# Fitting an antibody Fv to an immunity protein 63 domain

This site mixes acidic side chains, lysines and exposed hydrophobic groups across helices and loops. A binder has to cover the greasy parts while finding partners for the charges it takes out of water. The target is an immunity protein 63 domain-containing protein from Weeksellaceae, possibly just one domain of it. Nothing here is measured: every structure and every effect is a prediction.

Target sequence: MESQKLEIQINELADKIDVPLGLIPKINEANDYAKPFIDVGVGDIFYYVIRECGVEYERILYKDKDELLYRIFKDITFEMVANDELKNRNNHQDFRIILFKKQEELMRLLDDHWGGLIKSENDKYME

Starting Fv: VH: EVQLVESGGGLVQPGGSLRLSCAASGFTDSIKSFHWVRQAPGKGLEWVAGIFLNNGFIYYADSVKGRFTISADTSKNTAYLQMNSLRAEDTAVYYCARFPGPSEDKNSYWGQGTLVTVSS VL: DIQMTQSPSSLSASVGDRVTITCRASQFIDSSTLAWYQQKPGKAPKLLIYGASSLASGVPSRFSGSGSGTDFTLTISSLQPEDFATYYCQQQFGYPPTFGQGTKVEIK

Predicted structure:
């Protein structure tokens, strides 16, 4: 029930920015590659499970679905823009500036407040 | 009824140019991506290019990078493949396709293909 | 690039036979990105299986898919006359999306 609703939300957001199918995290199922997945707990709590080299590295508790979704799509959009830059590299520009600008654009397409959040976070790395 | 229709194939000399079109119709929501896949006579399937309409990302196979340009006109639900500097190895049936996606339509849609022959 | 290698490249079988086709990826891929297609001469490919194991709409239940990681299998439980075709696996895990070289299933 709650996991089905979350899956629908993730897929609807993913469609808004054309997320590659392989970047979408699985729910209640460890994936067969070392990417994050989501465990839905009892009482509408969520764990964002991060794996490293096929081994569980971190399990982050979320009680707020909007905070979970922000984190999921922060990670997804970062991968999308990093992969795009590797395929279409522009040798004459600062990689971080391009990456952060593209990531902000994708996050604003999902939610304008998320665009503001990611911009604020990324601006700290440019100080 | 969901339909993809290719057009613009034909006979062209090496070094020539050709423009393919793929018209989409019958989708209940906006089409999100177009892919071109080609198949040389007696050979397997080779992905050529893809365009994603929401994020604007464009990808090319290495074999066509710099020679082919994919584009789309969203007001017409139509994608295009501009093929320049054509070579004999570009001879193939060119399919327009949509691959299975994450949310709504988990089907794949393919046109019937348009033949491109590059020959002297 | 992720290479998809099918085995066998061709086979001969009789109506009613159980047919198994394998597809191996050159690296681990997410099962959600693996599809199987059927193509008959002069026709466009038709989707059979998406997400490694999910049957596409309108596809007979004699078709099934399985596997994960690098090894995937398409099975036809009882071959029918209309199943003589070439079969392709495809990955969408990485760009470029790639297809296997194909497996031709012929009448014995």
């Amino acid at each position: 029930m709650e996991s089905q609703k979350l899956e629908i939300q993730i897929n609807e957001l993913a469609d808004k920015i054309d997320v590659p199918l392989g970047l979408i995290p699985k729910i209640n199922e460890a994936n067969d590659y070392a990417k994050p997945f989501i465990d839905v707990g009892v009482g509408d709590i969520f764990y964002y499970v991060i794996r490293e080299c096929g081994v569980e590295y971190e399990r982050i508790l979320y009680k707020d679905k909007d905070e979970l979704l922000y984190r999921i799509f922060k990670d997804i959009t970062f991968e999308m823009v990093a992969n795009d830059e590797l395929k279409n590299r522009n040798n004459h520009q600062d990689f971080r500036i391009i990456l952060f600008k593209k990531q902000e654009e994708l996050m604003r397409l999902l939610d304008d407040h998320w665009g503001g959040l990611i911009k604020s976070e990324n601006d700290k790395y440019m100080e | 009824e969901v339909q993809l229709v290719e057009s613009g194939g034909g006979l062209v000399q090496p070094g020539g140019s050709l423009r393919l079109s793929c018209a989409a119709s019958g989708f209940t929501d906006s089409i999100k991506s177009f892919h071109w896949v080609r198949q040389a006579p007696g050979k397997g399937l080779e992905w050529v290019a893809g365009i994603f309409l929401n994020n604007g990302f464009i990808y090319y196979a290495d074999s066509v990078k710099g020679r082919f340009t994919i584009s789309a006109d969203t007001s017409k639900n139509t994608a295009y493949l501009q093929m320049n500097s054509l070579r004999a190895e570009d001879t193939a049936v060119y399919y327009c396709a949509r691959f299975p996606g994450p949310s709504e339509d988990k089907n794949s849609y393919w046109g019937q293909g348009t033949l491109v022959t590059v020959s002297s | 690039d992720i290479q998809m290698t099918q085995s066998p490249s061709s086979l001969s079988a009789s109506v009613g036979d159980r047919v198994t086709i394998t597809c191996r990826a050159s690296q681990f891929i997410d099962s959600s990105t693996l599809a199987w297609y059927q193509q008959k001469p002069g026709k466009a490919p038709k989707l059979l299986i998406y997400g490694a194991s999910s049957l596409a709409s309108g596809v007979p239940s004699r078709f099934s898919g399985s596997g994960s990681g690098t090894d995937f299998t398409l099975t036809i439980s009882s071959l029918q006359p209309e199943d003589f075709a070439t079969y392709y696996c495809q990955q969408q895990f990485g760009y470029p999306p790639t297809f296997g070289q194909g497996t031709k299933v012929e009448i014995k």

Numbering runs sequentially along each chain. Binder residues are marked VH or VL; the others belong to the target. Each mutant is compared with the template, the best design so far.

At the outset, VH Lys32 pairs with Asp15, CDR-H2 gathers around Asp18, and VH Phe57 rests on Met80 and Asp84. VH Pro102 covers Leu21 and Ile24, while VL Asp30 pairs with Lys26 and Lys35.

## CDR-L3 and the neighbouring CDR-H2

With histidine in place of VL Tyr95, affinity will probably decrease. The backbone hydrogen bond to Lys87 survives, and VH Phe57 even gains Val81, so the contacts do not explain the loss. The starting design remains the template.

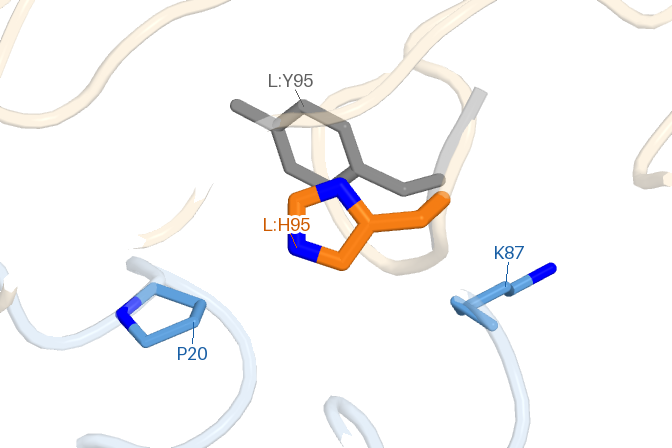
Histidine in place of VL Tyr95 near Pro20 and Lys87, with the old side chain gray, the new one orange and target residues blue. Here and below, any dashes link polar atoms that lie close in one sampled model; a bond that most other predictions lack is treated as absent in the text.

A mutant with tryptophan in place of VH Phe52 and leucine in place of VL Pro96 is predicted to be the stronger binder. Tryptophan lies on Asp18 as phenylalanine did, while leucine packs against Lys87, which proline only grazed, plausibly using the lysine's aliphatic stem. VH Tyr59 gains a hydrogen bond to Asp84, and VH Pro102 adds Ala14 and Asp15. VL Tyr95 trades its bond to Lys87 for one to the Asp18 backbone. Both substitutions enter the template, though this comparison cannot divide the credit.

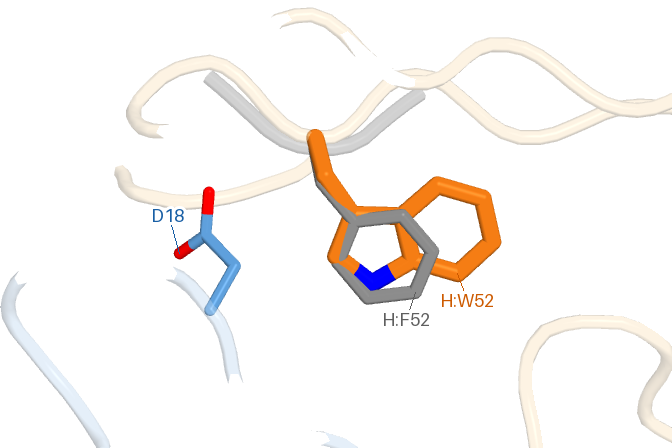
Tryptophan in place of VH Phe52, beside Asp18.

## Around Asp18 and Leu21

If glutamate goes in place of VH Asn54 and arginine in place of VH Tyr59, binding is likely to be far poorer. No reliable pose emerges. In the template, VH Asn54 hydrogen-bonds to Asp18 and the Asp15 backbone, and VH Tyr59 lies over Asp84, Lys87 and Asn88. A carboxylate so near those aspartates is a plausible culprit, but arginine may contribute. The template stands.

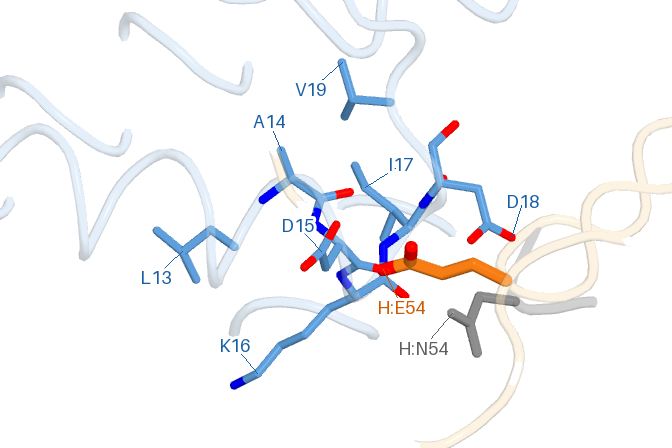
Glutamate in place of VH Asn54, laid onto the template's pose near Asp15, Lys16, Ile17 and Asp18.

Take histidine in place of VH Asn55, lysine in place of VH Pro102, tyrosine in place of VL Phe28 and glycine in place of VL Tyr95: predicted affinity falls steeply. The complex cannot be modelled with confidence, and nothing is kept. VL Phe28 is peripheral, but the other positions touch the stretch from Asn11 to Ile24. Lysine seems ill suited to the proline's seat on Leu21 and Ile24, although no substitution can be singled out.

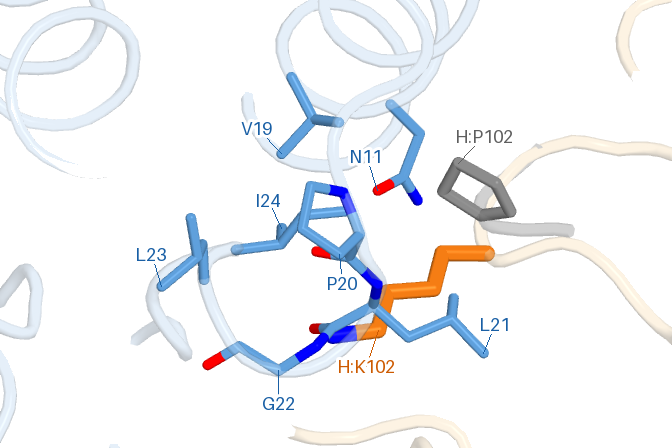
Lysine in place of VH Pro102, laid onto the template's pose near Asn11, Leu21 and Ile24.

With serine in place of VH Asn55, leucine in place of VH Tyr59, glutamate in place of VL Asp30 and proline in place of VL Thr33, affinity will probably drop sharply. Serine bonds to Asp18 but gives up the Ile17 backbone, and proline still meets Leu21. Leucine keeps only Lys87, losing the hydrogen bond to Asp84. Glutamate touches Lys26 but forms neither of the aspartate's salt bridges, suggesting that reach matters as well as charge. These losses may add up, and the template is unchanged.

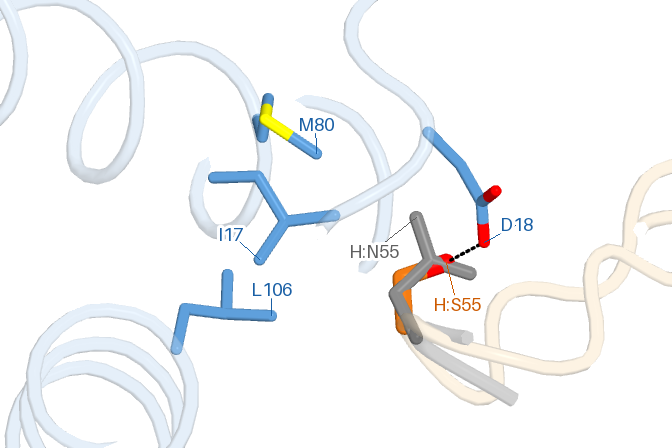
Serine in place of VH Asn55, with Ile17, Asp18, Met80 and Leu106.

The next mutant has arginine in place of VH Pro100, threonine in place of VL Ser31, serine in place of VL Gly94 and proline in place of VL Tyr95. It is predicted to be neither stronger nor weaker. The first three positions hardly engage the target before or after. Proline surrenders the tyrosine's bond to the Asp18 backbone and only brushes Pro20, and VH Tyr59 loses its bond to Asp84. New packing by VH Asn55 on Met80 and VH Phe57 on Val81 may compensate. The mutant is not adopted.

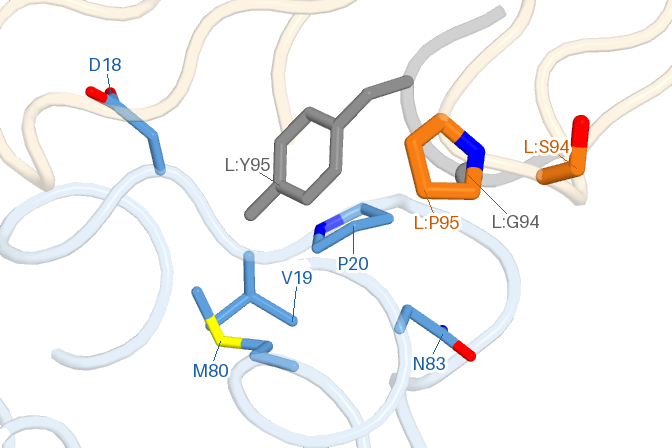
Proline in place of VL Tyr95 and serine in place of VL Gly94, near Asp18, Pro20 and Asn83.

If glutamine goes in place of VH Asn54 and asparagine in place of VH Tyr59, binding is likely to be poorer. Glutamine keeps the packing and the main-chain bond to Asp18, but loses the side-chain bond to Asp18 and the bond to the Asp15 backbone. Its extra methylene probably misplaces the amide. The new asparagine also lets go of Asp84 and Asn88, so either substitution could be responsible. Neither is kept.

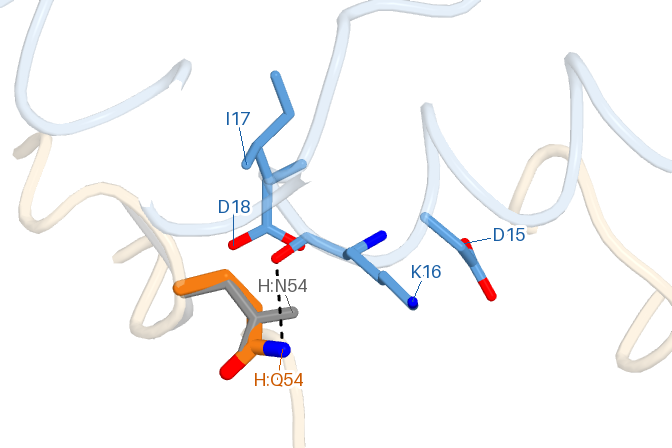
Glutamine in place of VH Asn54, against Asp15, Lys16, Ile17 and Asp18.

For asparagine in place of VL Gln92 with glutamine in place of VL Tyr95, predicted affinity goes down. The shorter asparagine loses a faint touch on Leu21, and glutamine stays on Pro20 without bonding to the Asp18 backbone. The proline mutant lost that bond at no net cost, so this is at most a partial explanation. The template stays.

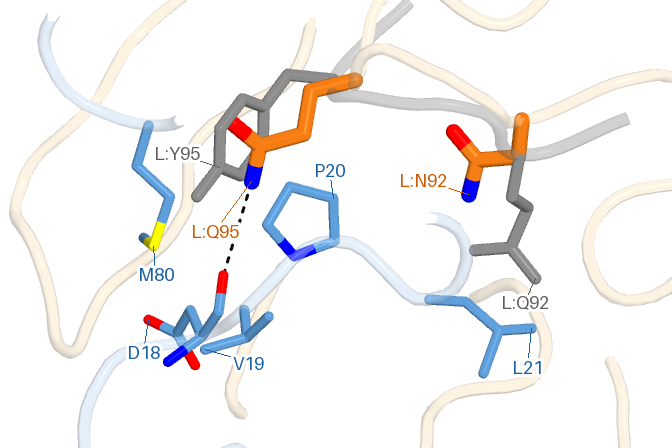
Glutamine in place of VL Tyr95 and asparagine in place of VL Gln92, near Asp18, Pro20 and Leu21.

## The Met80 helix and the charged flanks

With arginine in place of VH Phe57 and tyrosine in place of VL Asp30, affinity will probably fall a long way. There is no trustworthy pose to inspect. The substitutions remove an aromatic ring from Met80 and Asp84, and the carboxylate that pairs with Lys26 and Lys35, presumably loosening separate anchors at once. Both are dropped.

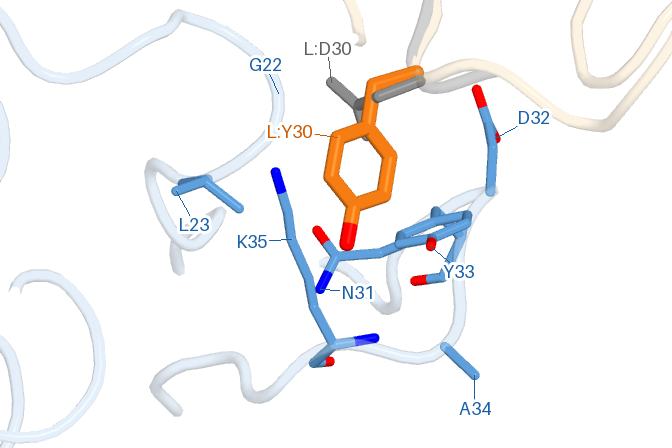
Tyrosine in place of VL Asp30, laid onto the template's pose near Asn31, Tyr33 and Lys35.

A mutant with glutamate in place of VH Lys32 and leucine in place of VH Phe57 is predicted to be much the weaker binder. It too lacks a dependable pose and is set aside. Glutamate would face Asp15 with a like charge, and leucine offers Met80 less surface than a ring, but the effects cannot be separated.

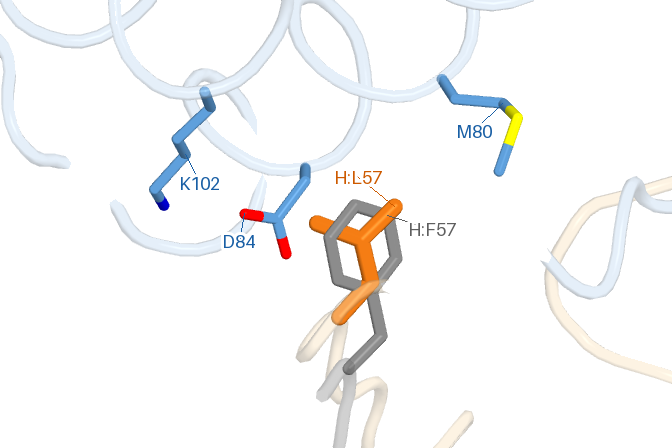
Leucine in place of VH Phe57, with Met80, Asp84 and the target's Lys102.

## Across the heavy-chain loops and CDR-L1

If tyrosine goes in place of VH Gly101, binding is likely to be poorer. Where glycine scarcely reached Leu21, tyrosine packs on Val19 and Leu21 and bonds to the Val19 backbone. Next door, however, VH Pro102 loses Ala14, Asp15 and its main-chain bond to Asn11. The bulk apparently unseats a more useful neighbour, so glycine stays.

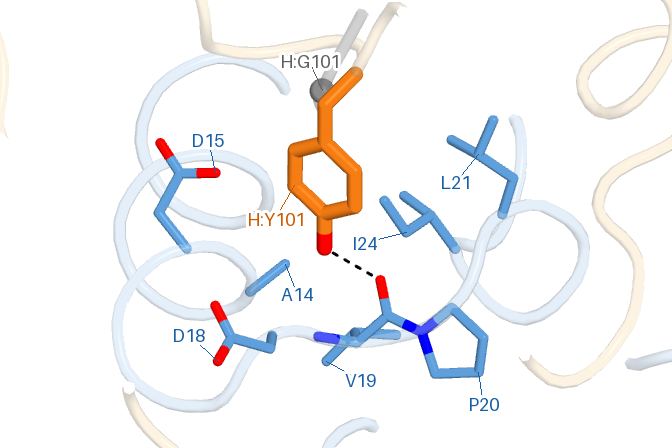
Tyrosine in place of VH Gly101, among Ala14, Asp15, Val19 and Leu21.

With phenylalanine back in place of VH Trp52, predicted affinity stays about the same. Either ring packs on Asp18, and only the contact of VH Pro102 with Ala14 goes. This suggests that VL Leu96 supplied most of the earlier gain. The template keeps tryptophan.

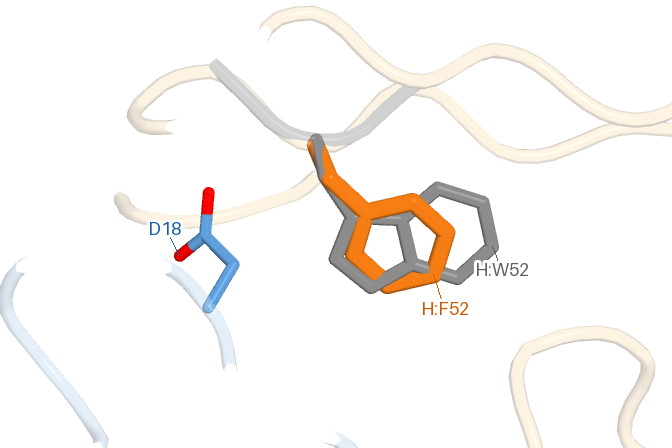
Phenylalanine in place of VH Trp52, beside Asp18.

With phenylalanine in place of VH Trp52, serine in place of VH Asn55, glycine in place of VH Glu104 and aspartate in place of VL Ser32, affinity will probably increase. The aspartate forms a salt bridge with Lys26, where serine had only skimmed Leu21 and Gly22. VH Ser55 exchanges the Ile17 backbone bond for a side-chain bond to Asp18 and a main-chain bond to the target's Lys102. The ring stays on Asp18, and VH position 104 makes no steady contact either way.

Elsewhere, VH Phe57 extends onto Val81 and Leu106 and VL Tyr95 bonds to the Glu79 backbone, while VH Tyr59 and VH Pro102 lose their hydrogen bonds. The new salt bridge is an attractive explanation, but is not isolated. VH Ser55 also appeared in a much weaker mutant, so its worth is uncertain. All four substitutions enter the template.

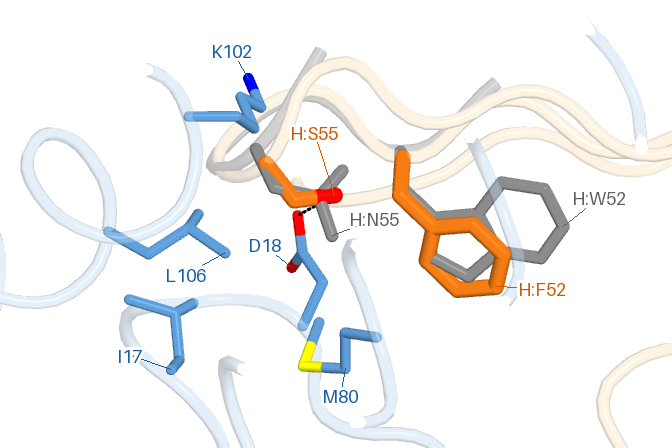
Serine in place of VH Asn55 and phenylalanine in place of VH Trp52, near Asp18, Met80 and the target's Lys102.

A mutant with arginine in place of VL Asp30 is predicted to be the weaker binder. Arginine bonds to the backbone of Leu21, Gly22 and Ile24, but forfeits the Lys35 salt bridge and brings positive charge close to Lys26. VH Asn54 also loosens from Asp18, and VL Phe93 loses its main-chain bond with Gly22. The new bonds seem unable to pay for the charge reversal, and aspartate stays.

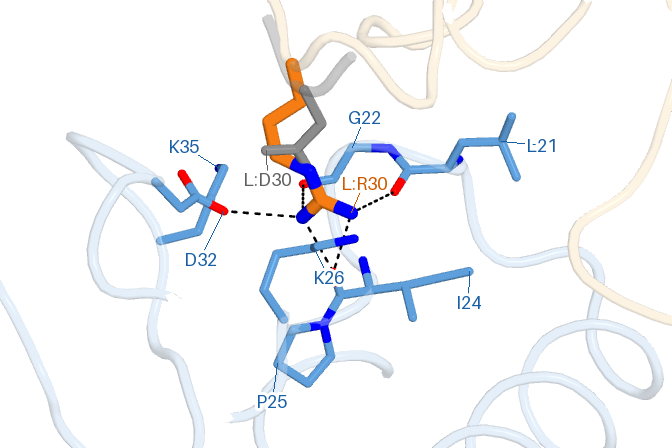
Arginine in place of VL Asp30, near Leu21, Gly22, Ile24, Lys26 and Lys35.

If glycine goes in place of VH Ser30, binding is likely to be better. Neither residue holds a steady contact, and the only gain is VH Pro102 packing on Ala14. Added freedom in CDR-H1 might help, but the contacts say little about why. The substitution is kept.

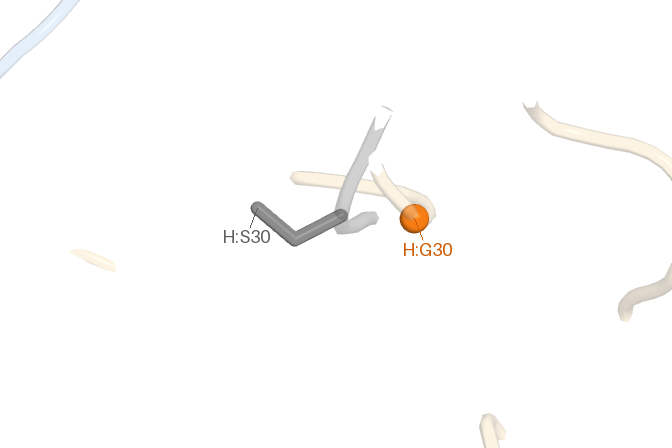
Glycine in place of VH Ser30, with no target residue close enough to be drawn.

## The interface as a whole

That mutant is the best overall, with a confidently modelled interface and predicted binding far better than at the start. It carries Gly30, Ser55 and Gly104 in VH, and Asp32 and Leu96 in VL.

Final Fv: VH: EVQLVESGGGLVQPGGSLRLSCAASGFTDGIKSFHWVRQAPGKGLEWVAGIFLNSGFIYYADSVKGRFTISADTSKNTAYLQMNSLRAEDTAVYYCARFPGPSGDKNSYWGQGTLVTVSS VL: DIQMTQSPSSLSASVGDRVTITCRASQFIDSDTLAWYQQKPGKAPKLLIYGASSLASGVPSRFSGSGSGTDFTLTISSLQPEDFATYYCQQQFGYLPTFGQGTKVEIK

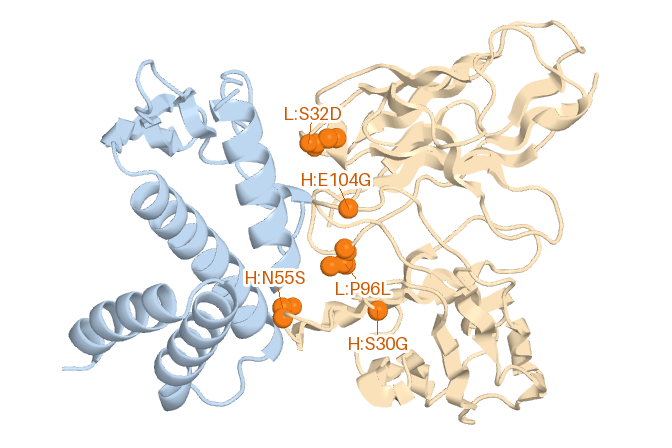
The final complex, with the target pale blue, the binder pale orange and side chains that differ from the start as orange spheres.

The predictions favor short hydrogen-bonding side chains around Asp18, as in VH Asn54 and VH Ser55, with either phenylalanine or tryptophan at VH 52. They favor VH Lys32 opposite Asp15, and aspartates at VL 30 and 32 opposite Lys35 and Lys26. The best models cover the hydrophobic surface with VH Phe57 on Met80, Val81 and Leu106, and with VH Pro102 on Ala14, Leu21 and Ile24. They also retain VL Leu96, VL Tyr95 and VH Tyr59, though much of this evidence comes from combined substitutions.

The clearest things to avoid are positive charge at VL 30, bulk at VH 101 and histidine at VL 95. Acids facing Asp15 or Asp18, and longer side chains at VH 54, also look risky. On this target, an added contact is not expected to help if it dislodges a well-placed neighbour.